Q: The target is the sulfur carrier protein ThiS from Planctomycetota: MKLTLNGDEYSLPDDDWTVADLLEHLGLGGQAVAVEVNKQLVPKRRHDETNLTDGDVVEVVTLVGGG

The starting nanobody, numbered sequentially along its chain, is: QVQLVETGGGLVQPGGSLRLSCTASGYISGYDYLNWVRQAPGKGLEWLSAIDVGSGETYYVDSVKGRFTISRDNAKNTLYLQMNSLQPDDTAVYFCARIIYLGPGEFEDYWGQGTQVTVSS

The two are predicted to dock like this:
Amino acid sequence: MKLTLNGDEYSLPDDDWTVADLLEHLGLGGQAVAVEVNKQLVPKRRHDETNLTDGDVVEVVTLVGGG
Amino acid sequence: QVQLVETGGGLVQPGGSLRLSCTASGYISGYDYLNWVRQAPGKGLEWLSAIDVGSGETYYVDSVKGRFTISRDNAKNTLYLQMNSLQPDDTAVYFCARIIYLGPGEFEDYWGQGTQVTVSS
């Protein structure tokens, strides 16, 4: 699938990804981040249940406090 | 249950000032990190500032240094963002985020609902 990630095209190898999976793929697992999917803020408790689809617009910003 | 409430947004002329507040329910400790993040219309998220409650250390993105000041009132569990010399490009919804460090790779995040700031001539 293809996403827009922080304004750039980003390709994933298949189509069964959550926000949590994307963050692990980016090397950001366990870090405090602000995540937005299609202009909707996704708090950490929803990362595992928020599915990504082709064409999603994703923003990820690092916060202070995650380690 | 942790709740965060942002207040202090509004309409202001260019060059004006606003102070945003973020009031937390519950106890804030030295394991807390408090962040301000904004989102302009049609734009992505932008991290602005943070304070490490334990150390008192403050952090700012370069674009707001000298104009914005983060502070807190321990007695009121309240985080502030003083915004001076506001420009139209500062128009956004402003969020506070509370990050509670629980250990390596473990944290909780809590978000307010956001407060609208509009800078318009």

A: Every structure and binding effect described here is computed rather than measured.

Q: Does D109→I, in the binder's CDR3, improve affinity?

A: No, predicted affinity drops. Aspartate rests against target P43 and K44 and hydrogen-bonds to the K44 backbone. Isoleucine reaches target A32 and L63 but gives up P43 and that bond, apparently a poor trade.

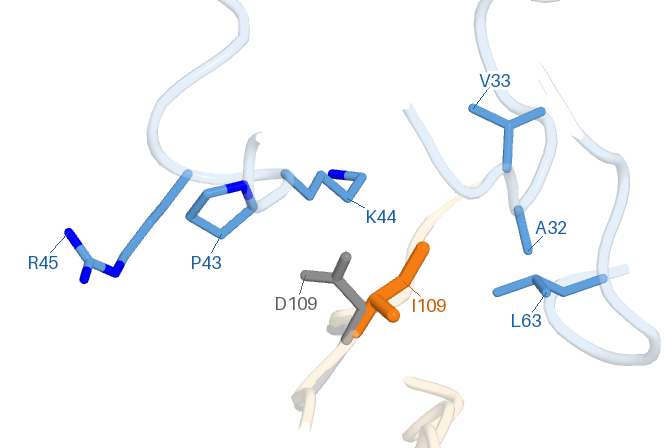
D109→I near target P43 and K44, with the old side chain gray, the new one orange and target residues blue. Throughout, dashed lines are the polar contacts of just the one model drawn; the description keeps to bonds found in a majority of the models.

Q: Is binding preserved in the mutant with Y33→T in CDR1 and Y101→N in CDR3?

A: Preserved and improved, by prediction, so this becomes the parent sequence. Threonine keeps tyrosine's contacts with target V64 and G65, while binder position 101 goes from grazing target G65 to lying against G66. This mutant alone cannot separate the two changes.

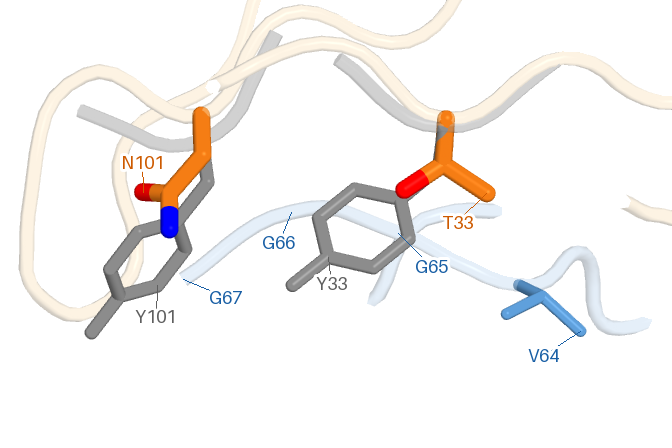
Y33→T and Y101→N beside target V64 through G67.

Q: Is the reversal N101→Y enhancing, neutral or detrimental?

A: Neutral in the model, and the parent keeps N101. Tyrosine touches target G67 as well as G66, to no clear benefit. That suggests Y33→T supplied the preceding gain.

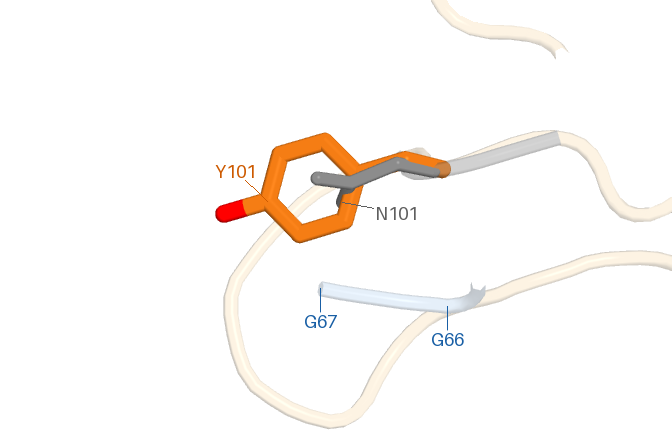
N101→Y beside target G66 and G67.

Q: Is binding gained or reduced with N35→Y in CDR1?

A: Predicted binding is reduced. Asparagine touches target L63 and hydrogen-bonds to the V64 backbone. Tyrosine touches both without the bond, and binder T33 and A50 lose contact with target V64, probably through crowding.

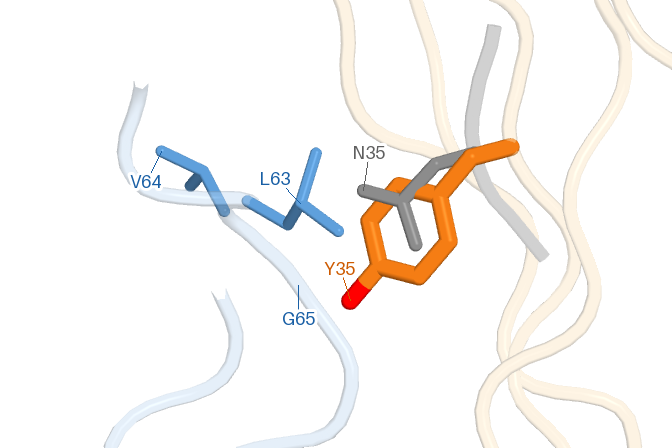
N35→Y with target L63, V64 and G65.

Q: Is I99→V, in CDR3, better, worse or the same as the parent sequence?

A: Better, as computed, and it is carried forward. The shorter valine keeps target L63 and G65 but releases A32, while binder N101 gains a hydrogen bond to the target's G67 backbone. Less bulk may let the loop settle against the target's tail.

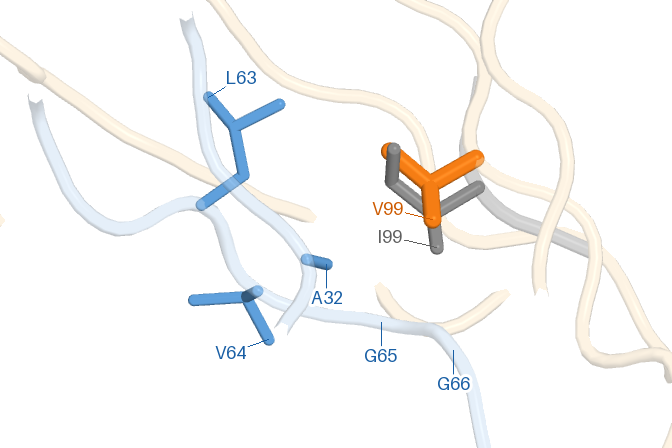
I99→V among target A32, L63 and G65.

Q: Do D109→E and Y110→G together improve affinity?

A: No, predicted affinity drops sharply. Glutamate keeps the bond to target K44 but loses P43, and glycine gives up tyrosine's faint touch on target R45. Binder N101 also loses its hydrogen bond. Glycine may loosen CDR3, though either change could be responsible.

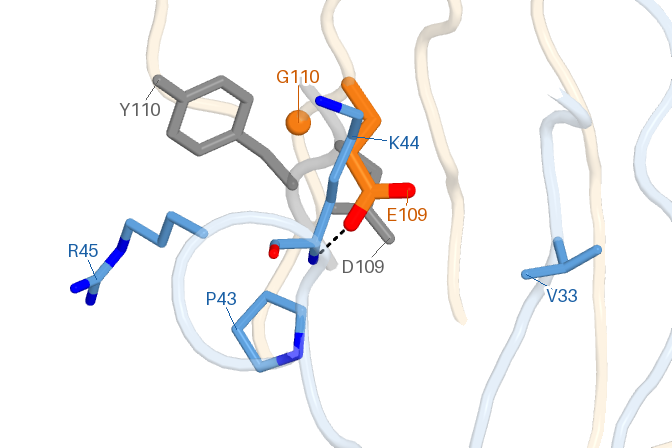
D109→E and Y110→G near target P43, K44 and R45.

Q: Is binding preserved with F107→Y in CDR3?

A: Preserved and improved in the prediction, making this the new parent. The ring still lies against target Q31, A32 and K44, and now hydrogen-bonds to the backbone of Q31 and V33. The added hydroxyl seems to anchor a ring that already fits.

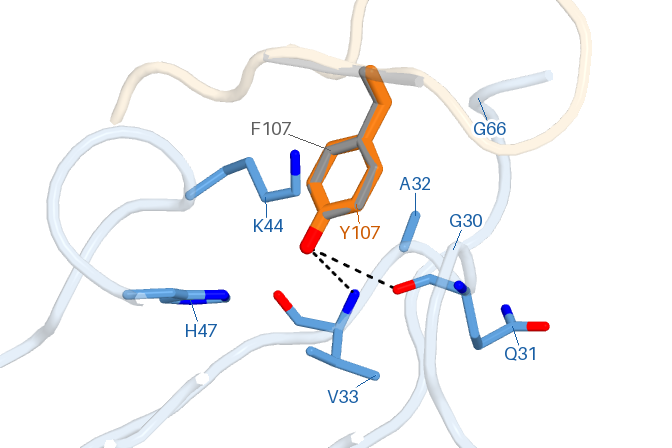
F107→Y with target Q31, A32, V33 and K44.

Q: How would you classify I100→E combined with Y107→F?

A: Detrimental to modelled affinity. Phenylalanine cannot make the bonds to target Q31 and V33, and glutamate loses isoleucine's slight contact with target G66. Binder N101 and E106 also lose their bonds to target G67. The missing hydroxyl probably matters, while the share owed to I100→E is unclear.

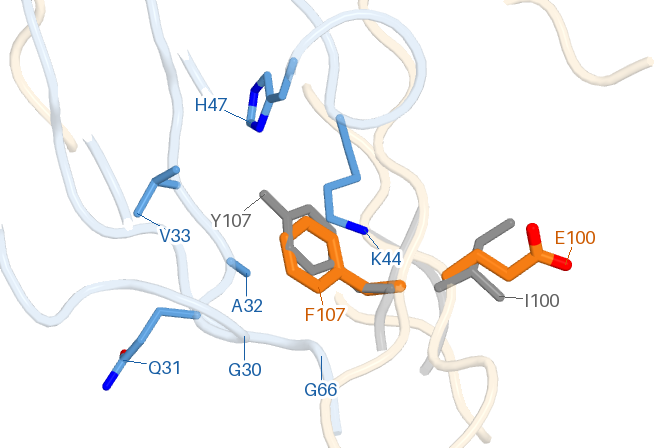
Y107→F and I100→E near target Q31, V33 and G66.

Q: Is binding gained or reduced with N101→Y in the current parent?

A: Reduced, the prediction says. Tyrosine touches target G66 and G67, but the hydrogen bonds from binder positions 101 and 106 to that G67 disappear. The same change was neutral before N101 had its bond, so there may now be more to lose.

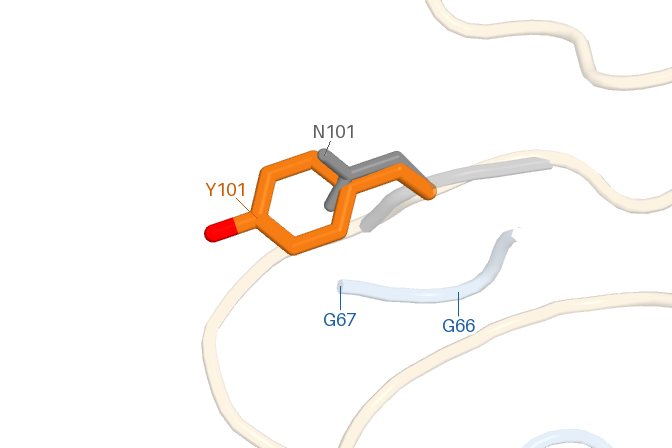
N101→Y next to target G66 and G67.

Q: How does the mutant with N35→F and G105→M compare with the parent?

A: Its predicted binding is far worse. Phenylalanine forfeits the bond to the target's V64 backbone, and binder T33 and A50 lose that valine, echoing N35→Y. Methionine, in CDR3, meets target G30, which glycine only brushed. The ring is a likely culprit, but it is not tested alone.

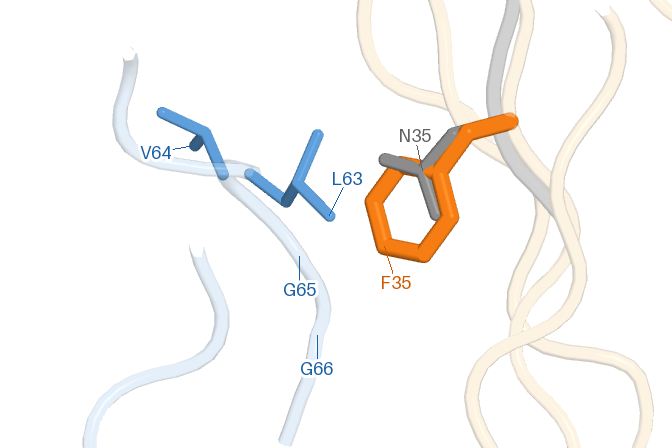
N35→F beside target L63 through G66.

Q: Does Y107→M improve affinity?

A: No, computed affinity falls steeply. Methionine still touches target A32 and K44 but makes neither bond to Q31 and V33. Binder N101 and E106 lose their bonds to target G67 too, suggesting that tyrosine helps hold the whole loop in place.

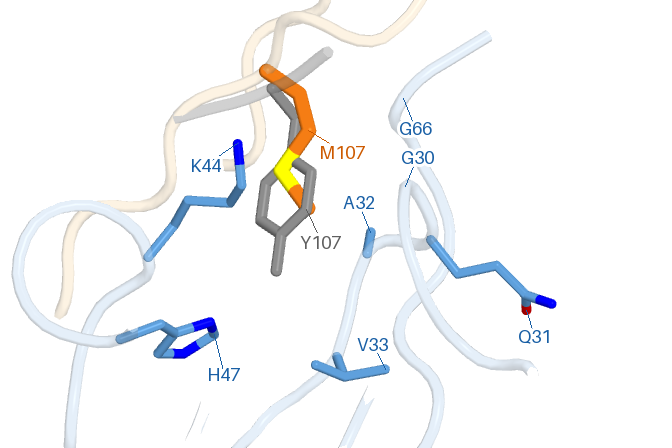
Y107→M among target Q31, A32, V33 and K44.

Q: Is binding preserved with Y59→P in CDR2 and G103→A in CDR3?

A: No, it is predicted to be greatly reduced. Proline scarcely reaches target V64, which tyrosine helped cover, and alanine loses glycine's marginal contact with target G67. Binder E106 also loses its backbone bond. Lost cover or altered loop shapes could explain the result.

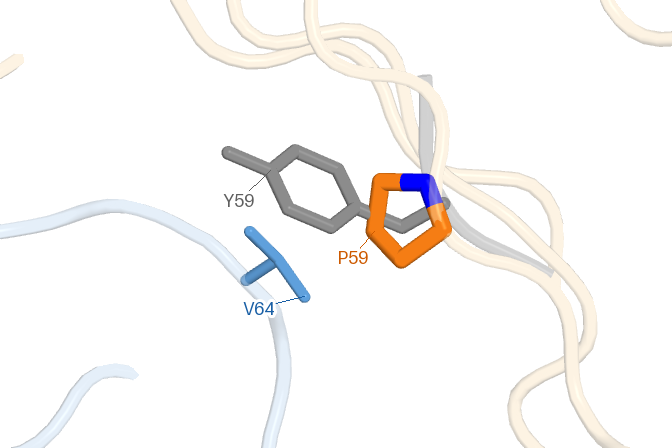
Y59→P beside target V64.

Q: Is T33→H with N101→S enhancing, neutral or detrimental?

A: Detrimental, as modelled. Histidine keeps threonine's contacts with target V64 and G65. Serine stays against target G66, but neither it nor binder E106 bonds to target G67. Serine may be too short, although histidine could contribute as well.

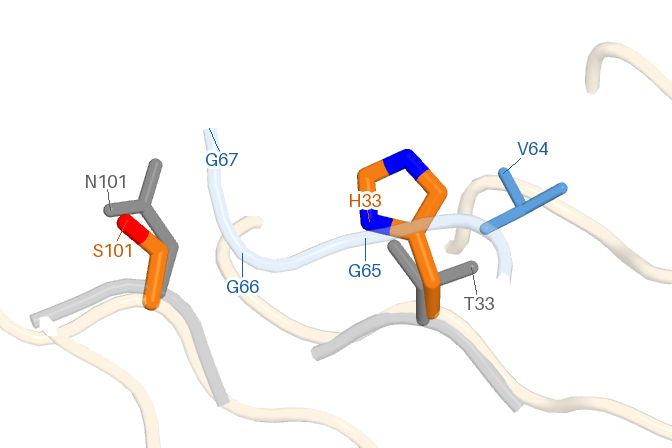
T33→H and N101→S along target V64 through G67.

Q: Is binding gained or reduced with E106→D in CDR3?

A: Neither; predicted binding is about unchanged, and the parent keeps E106. Aspartate retains the backbone-to-backbone bond with target G67 and adds a salt bridge to target K44. The contacts do not explain why that brings no gain.

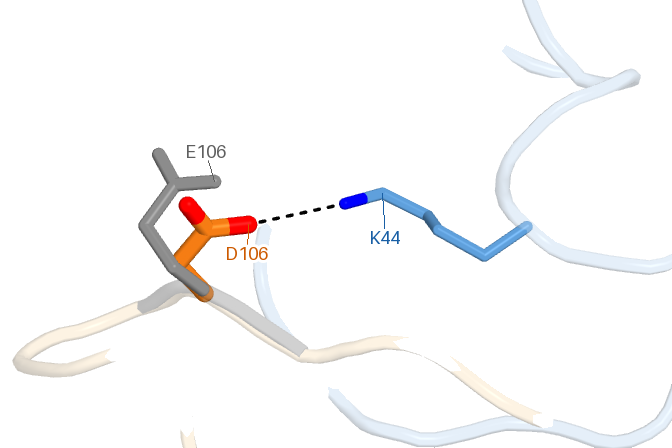
E106→D near target K44.

Q: Is T33→S with A50→G better, worse or the same as the parent?

A: Worse, by prediction. Serine keeps target V64 but loses G65, glycine in CDR2 hardly reaches the valine that alanine touched, and binder N101 loses its hydrogen bond. Each change removes a methyl group, so together they may leave the target's tail loosely held.

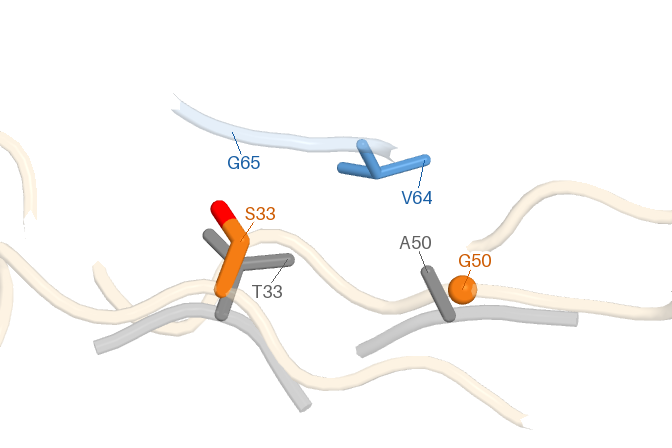
T33→S and A50→G beside target V64 and G65.

Q: Does N101→H improve affinity?

A: No, predicted affinity drops a long way. Asparagine touches target G66 and bonds to G67, whereas histidine makes no lasting contact, and binder E106 loses its bond too. Size alone seems an insufficient reason, since the larger tyrosine costs less.

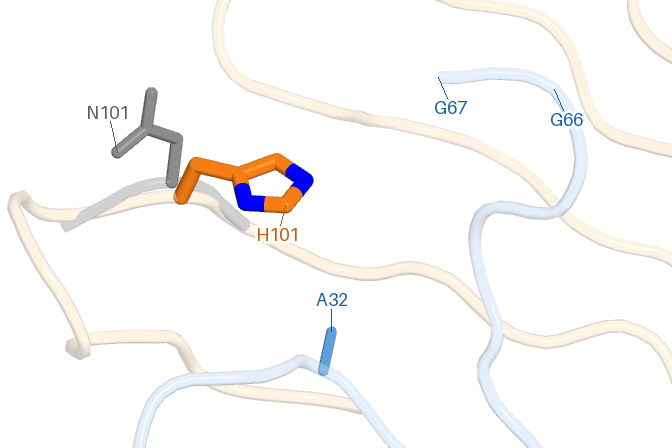
N101→H near target A32, G66 and G67.

Q: Which design ranks highest overall?

A: The one carrying Y33→T, I99→V, Y101→N and F107→Y. It is predicted to bind far better than the start, with a confidently modelled interface. Its sequence is: QVQLVETGGGLVQPGGSLRLSCTASGYISGYDTLNWVRQAPGKGLEWLSAIDVGSGETYYVDSVKGRFTISRDNAKNTLYLQMNSLQPDDTAVYFCARVINLGPGEYEDYWGQGTQVTVSS

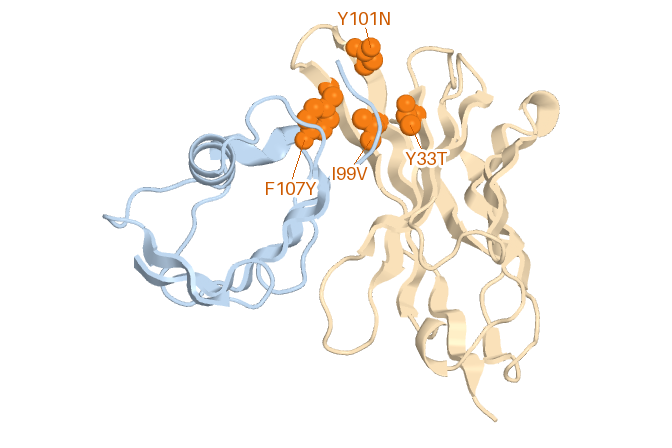
The final complex, with the target pale blue, the binder pale orange and side chains that differ from the start as orange spheres.

Q: What does this target want from a binder?

A: The predictions favor nonpolar cover for target L63 and V64, combined with hydrogen bonds to the target's backbone. Binder W47, A50, Y59, V99 and W111 supply much of the cover. The bonds favor asparagine at binder 35 for target V64, asparagine at 101 for target G67, tyrosine at 107 for target Q31 and V33, and aspartate at 109 for target K44. Binder position 106 bonds through its own backbone and accepts either acidic residue.

Beside the target's glycine-rich tail, compact branched side chains are favored: threonine at binder 33 and valine at 99. Framework Q39, L45 and F95 extend the interface around target E36 and L41, though no mutant tests them.

The predictions disfavor aromatic rings at binder 35, rings at 101 once its bond has formed, and giving up the hydrogen bonds at 107 or 109. On the less certain evidence of paired changes, they also disfavor trimming 33 and 50 together, proline at 59 and glycine at 110.